# A nanobody against a bacterial BolA family regulator

A histidine sits at the heart of this site, on a helix next to an exposed strand edge. The target is a bacterial BolA family transcriptional regulator, and the binder is a nanobody.

Target sequence: MKIEEMKQRLIQAYPDADANTEIEVIDLTGTADHWEVSVKSSAFQGLTRIEQHQHVMKAFAAELKTGEVHALSIRTAIKQ

Starting nanobody: QLQLVESGGGLVQPGGSLRLSCEASGFTFSSYDMGWYRQAPGKQRELVAYILSSGSTDYADSVKGRFTISRDNAKNTVYLQMNSLRPEDTAIYYCAKLSVSSGTISISYWGKGTPVTVSS

Every structure and binding effect here was computed, not measured. Numbering is sequential along each chain and follows no antibody scheme.

In the starting model, our first lead, that histidine, target His53, was surrounded by binder Tyr37, Leu47, Ile105 and Ile107. The framework and CDR2 covered the target's helix, while CDR3 ran along its strand.

## 1. Tyr50Asp and Tyr59Pro

In CDR2, Tyr50 rested against target Ile50, which Tyr59 only grazed. With both replacements in place, the binder was predicted to fall far short of the current lead. No reliable pose emerged. Aspartate may suit that hydrophobic neighbour poorly, or proline may distort the binder's strand.

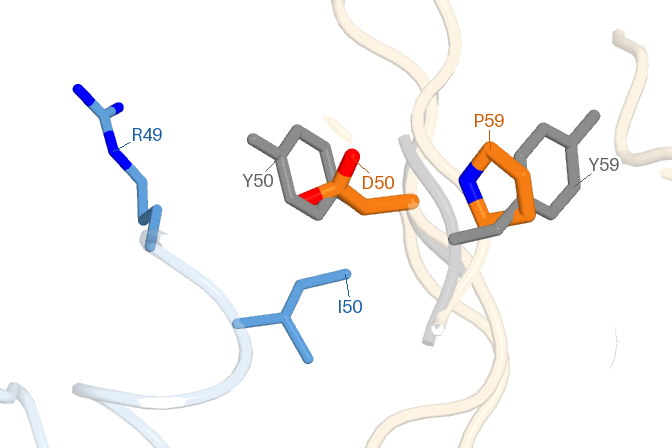
Tyr50Asp and Tyr59Pro laid onto the earlier pose near target Arg49 and Ile50, with old side chains gray, new ones orange and target residues blue. Throughout, dashed lines are the polar contacts of just the one model drawn; the description keeps to bonds found in a majority of the models.

## 2. Thr104Tyr, Ile105Tyr and Ile107Ser

In CDR3, Thr104 touched target Arg75 and Ile107 touched target His53. Ile105 lay against target Arg49 and His53, pairing backbones with Ile74. This design was a large predicted regression and could not be placed reliably. Added bulk and lost hydrophobic packing were both plausible causes.

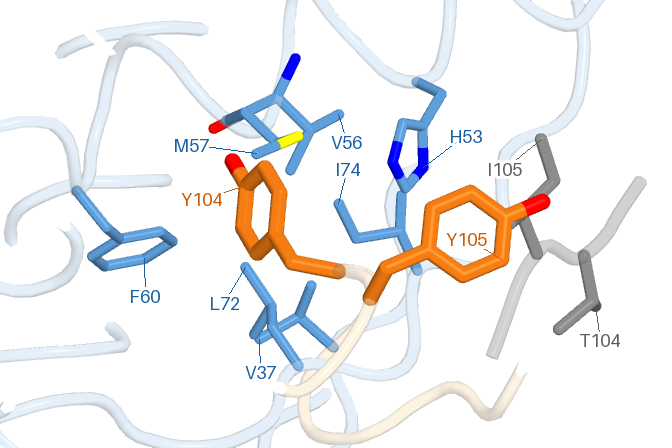
Ile105Tyr and Thr104Tyr laid onto the earlier pose near target His53, Met57, Leu72 and Ile74.

## 3. Val100Glu

Val100 of CDR3 leaned on target Arg49. With glutamate there, modelled binding dropped. The pose was uncertain, but a complementary charge evidently did not suffice; perhaps valine better suits the arginine's aliphatic stem.

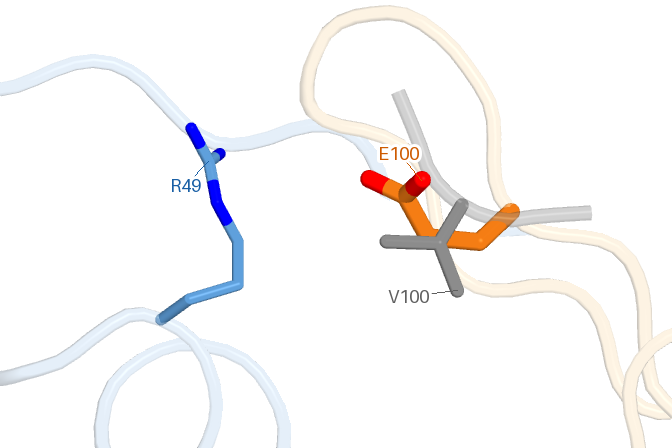
Val100Glu beside target Arg49.

## 4. Val100Asn and Ile107Thr

These replacements put polar groups where the binder met target Arg49 and His53. In their presence, predicted binding was diminished, with no dependable pose. Either loss of hydrophobic surface could have been responsible.

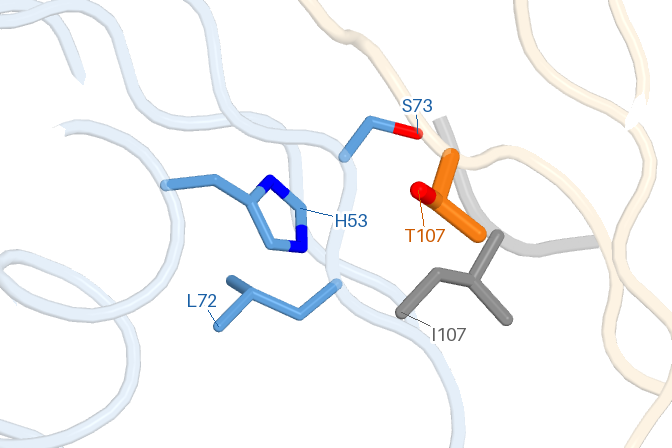
Ile107Thr with target His53, Leu72 and Ser73.

## 5. Ser101Gly and Ser102Glu

In CDR3, the backbone of Ser101 hydrogen-bonded to target Arg49, which Ser102 merely brushed. With both replaced, the binder was predicted to outbind the current lead and took its place. Gly101 kept the bond, and the Glu102 backbone reached target Arg75. That bond or the added negative charge may have helped, though neither replacement was isolated here.

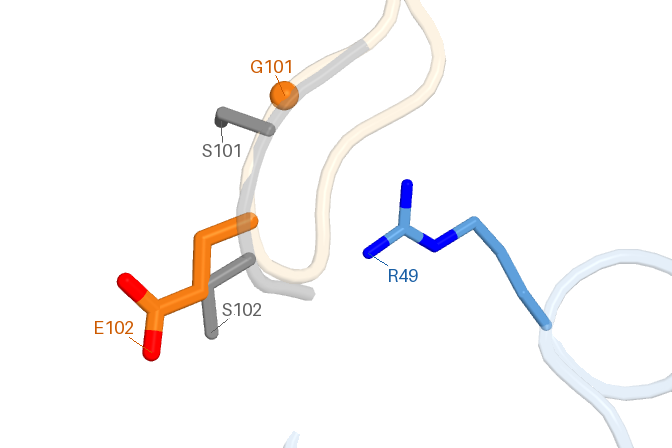
Ser101Gly and Ser102Glu near target Arg49.

## 6. Gly103Asn

Binder Gly103 paired backbones with target Thr76. Asparagine was a predicted improvement and was carried forward. The pairing persisted, and the binder's Glu102 backbone gained a bond to target Arg49. A residue less flexible than glycine may have steadied the loop.

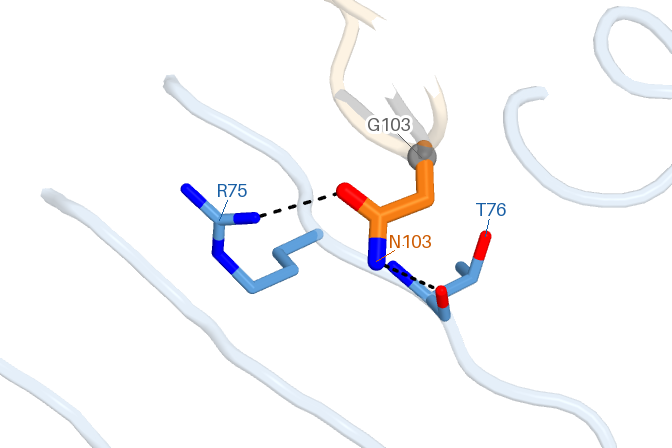
Gly103Asn with target Arg75 and Thr76.

## 7. Glu102Asp

Binder Glu102 now held target Arg49 through its backbone. When it was shortened to aspartate, modelled binding held steady, and the lead kept glutamate. Both bond and charge survived, so side-chain length probably mattered little.

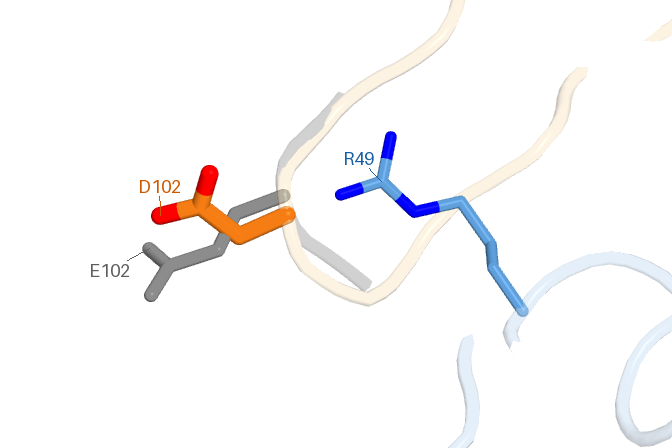
Glu102Asp beside target Arg49.

## 8. Tyr59Ile, Ile105Tyr and Ile107Phe

Binder Tyr59 skimmed target Ile50. Both isoleucines touched target His53, with Ile105 also meeting target Arg49 and Ile74, and Ile107 target Met57 and Leu72. With all three replaced, predicted binding was greatly diminished, and no trustworthy pose remained. Ile105Tyr, shared with design 2, was a suspect, but again it had company.

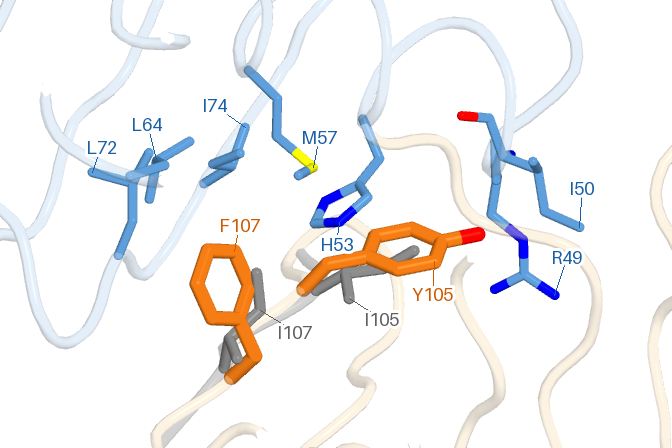
Ile105Tyr and Ile107Phe among target Arg49, His53, Met57, Leu72 and Ile74.

## 9. Gly101Ser

Binder Gly101 bonded to target Arg49 through its backbone. With serine restored, the design was predicted to outbind the current lead and succeeded it. The bond remained, and binder Asn103 and Thr104 settled against target Arg75. Serine may have restrained the loop in a shape that fits there.

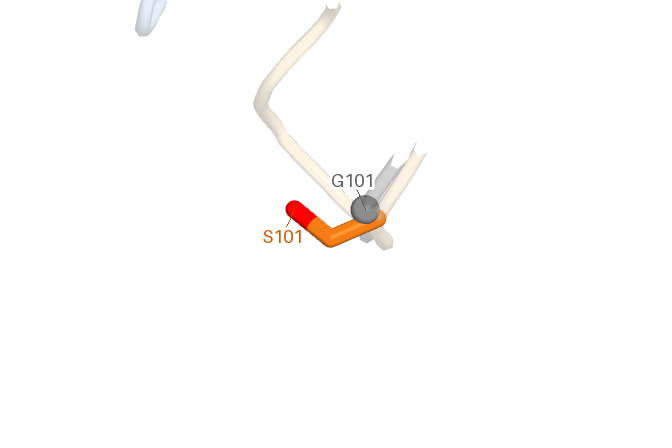
Gly101Ser, with no target residue near enough to draw.

## 10. Ile105Tyr

Binder Ile105, tucked against target Arg49 and His53 and backbone-paired with Ile74, was now replaced alone. The result was a large predicted regression, without a reliable pose. Tyrosine was probably too bulky for the space between helix and strand, which could by itself account for designs 2 and 8.

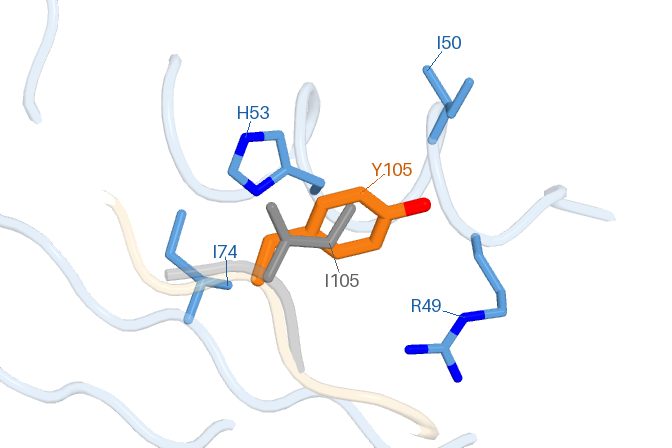
Ile105Tyr with target Arg49, Ile50, His53 and Ile74.

## 11. Asp58Ala, Ser101Gln and Thr104Tyr

Asp58 of CDR2 touched target Ile50, the Ser101 backbone bonded to target Arg49, and Thr104 lay on target Arg75. With these replacements, modelled binding fell sharply.

Gln101 kept the backbone bond. Tyr104 hydrogen-bonded to target Glu36 and covered target Ser73, Ile74 and Arg75, while binder Tyr50 gained a bond to target Arg49. However, Ala58 scarcely reached target Ile50, and binder Asn103 lost its packing against target Arg75. Those losses may have mattered, but the contacts did not readily explain so large a fall.

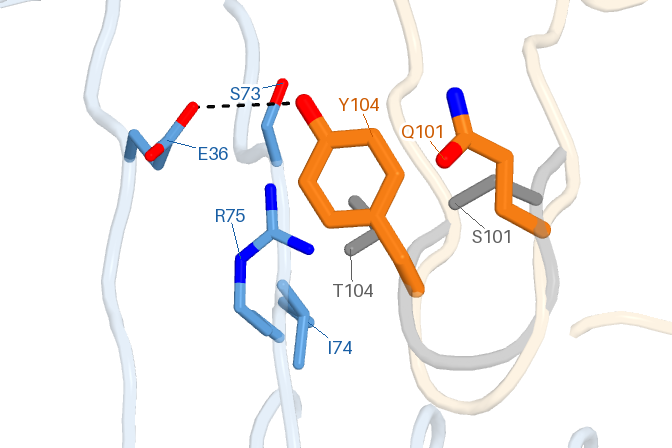
Thr104Tyr and Ser101Gln with target Glu36, Ser73, Ile74 and Arg75.

## 12. Glu102Ser

Binder Glu102, backbone-bonded to target Arg49, was returned to serine. Predicted binding was essentially unaffected, and glutamate stayed in the lead. The bond persisted, suggesting that charge here was dispensable in this background. Since undoing either half of design 5 had cost nothing, that earlier gain remained unexplained.

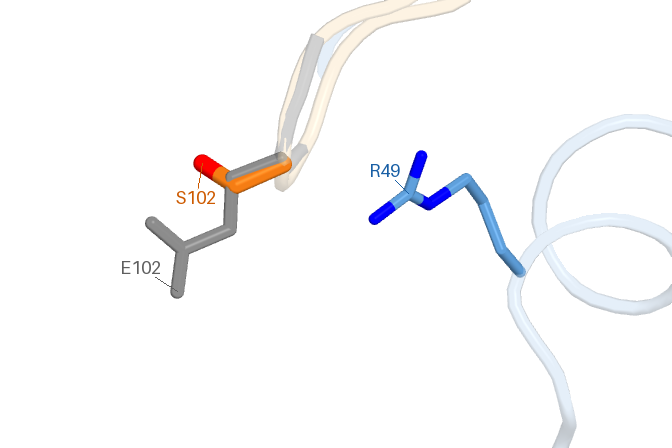
Glu102Ser beside target Arg49.

## 13. Asn103Asp, Ser106Ala and Ser108Leu

Along CDR3, Asn103 touched target Arg75 and paired with Thr76, Ser106 hydrogen-bonded to target Ser73, and Ser108 grazed target Ala71. With these replacements in place, the binder was predicted to outbind the current lead, and all three were kept.

Asp103 retained its contacts and added a salt bridge to target Arg75. Ala106 touched target Ser73 without the hydrogen bond, and Leu108 stayed peripheral. Target Arg49 gained a bond to the binder's Thr104 backbone and lost its packing with Ile105. The salt bridge was an attractive explanation, though no design isolated it.

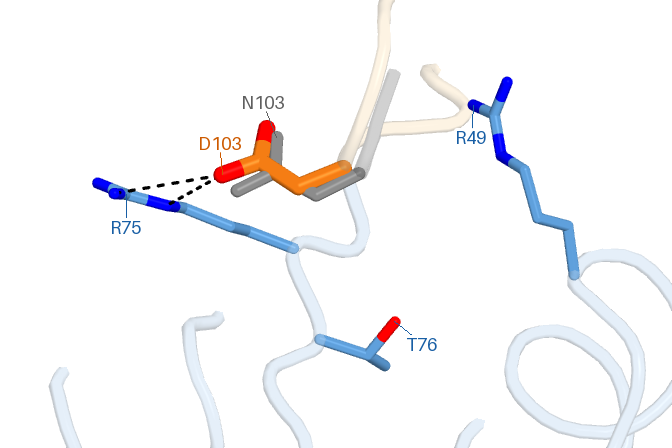
Asn103Asp with target Arg49, Arg75 and Thr76.

## 14. Tyr59Val, Ser101Glu and Ala106Trp

Binder Tyr59 brushed target Ile50, the Ser101 backbone held target Arg49, and Ala106 rested on target Ser73. This design was a large predicted regression, and its pose was unresolved. Tryptophan may have crowded the strand, although every design that replaced Tyr59 also fared badly, always alongside other changes.

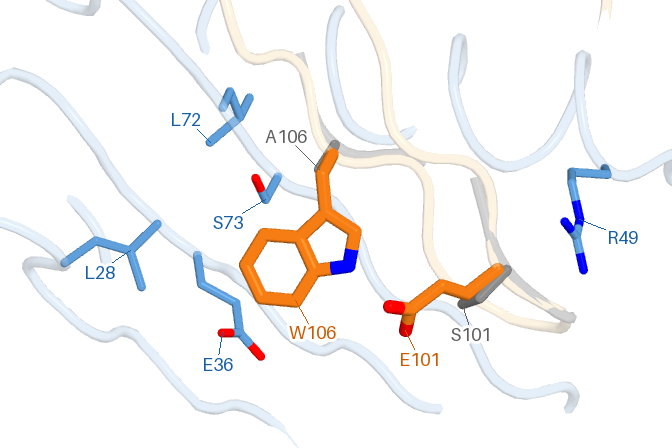
Ala106Trp and Ser101Glu with target Leu28, Glu36, Arg49, Leu72 and Ser73.

## 15. Ala106Ser

Binder Ala106, facing target Ser73, went back to serine. Modelled binding held steady, so alanine stayed. The hydrogen bond to Ser73 returned, and target Arg49 traded its bond to binder Thr104 for packing with Ile105. Either small residue seemed adequate, pointing to Asp103 or Leu108 for the gain in design 13.

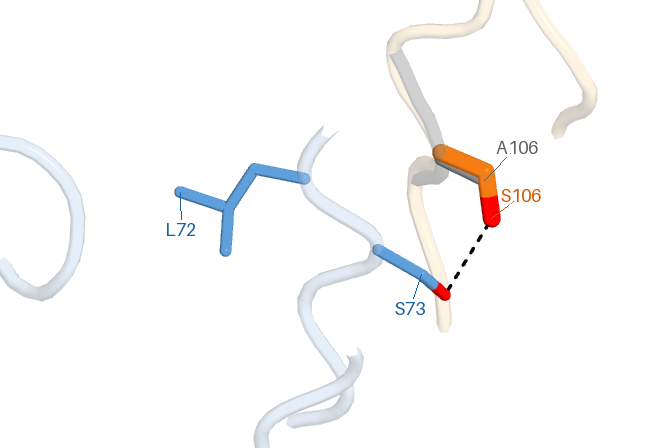
Ala106Ser with target Leu72 and Ser73.

## 16. Ile107Phe

Binder Ile107 lay against target His53 and Met57 and paired backbones with Leu72. With phenylalanine present, predicted binding was about the same, and the lead kept isoleucine. The pairing held while the ring met target Leu64 and Ala71 instead.

Binder Trp110 exchanged its bond to the target's His70 backbone for packing against Met57 and Leu64. Binder Thr104 gained contact with target Ile74, and Tyr37 lost its packing against target His53. These gains and losses may have cancelled.

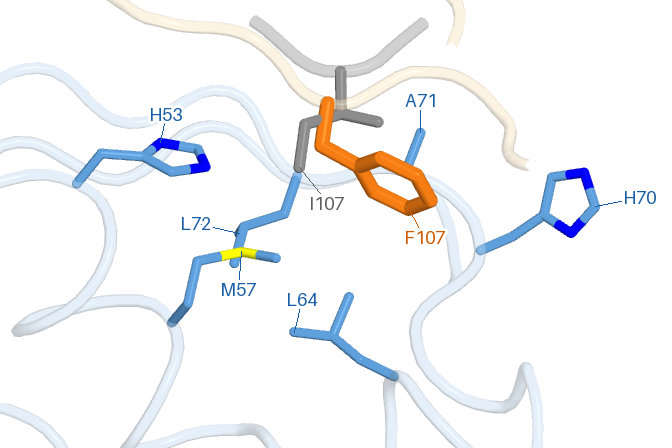
Ile107Phe among target His53, Met57, Leu64, Ala71 and Leu72.

## What this target wants

The best design overall was design 13, predicted to bind far better than the start. It carried Ser102Glu, Gly103Asp, Ser106Ala and Ser108Leu.

Final nanobody: QLQLVESGGGLVQPGGSLRLSCEASGFTFSSYDMGWYRQAPGKQRELVAYILSSGSTDYADSVKGRFTISRDNAKNTVYLQMNSLRPEDTAIYYCAKLSVSEDTIAILYWGKGTPVTVSS

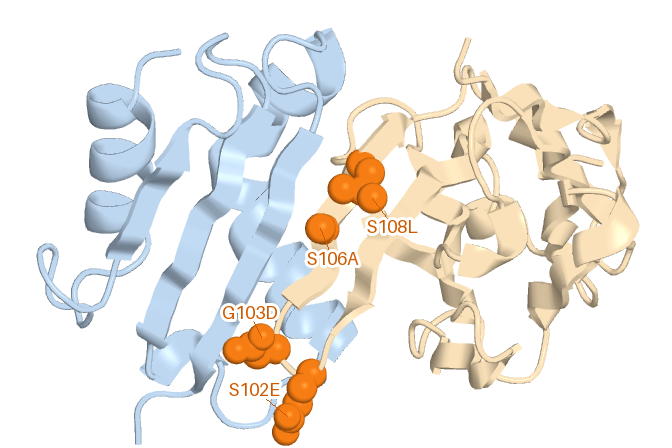
The whole final complex, with the target pale blue, the binder pale orange and side chains that differ from the start as orange spheres.

The predictions favored a CDR3 that extends the target's sheet, with binder positions 103, 105 and 107 pairing backbones with target Thr76, Ile74 and Leu72. On the helix, binder Tyr37 covered target His53 and Met57, while Leu47, Tyr50 and Asp58 gathered around target Ile50.

Within the binder, the models favored isoleucine at 105, a hydrophobic isoleucine or phenylalanine at 107, and a small residue at 106. They preferred valine to glutamate at 100 and serine to glycine at 101. At 103, asparagine beat glycine, and aspartate facing target Arg75 was plausibly better still. Position 102 accepted glutamate, aspartate or serine.

The clearest replacement to avoid was Ile105Tyr, followed by Val100Glu. Large aromatics at 104 or 106, polar residues at 107 and CDR2 replacements also deserve caution, although their predicted losses came only in combination with other changes.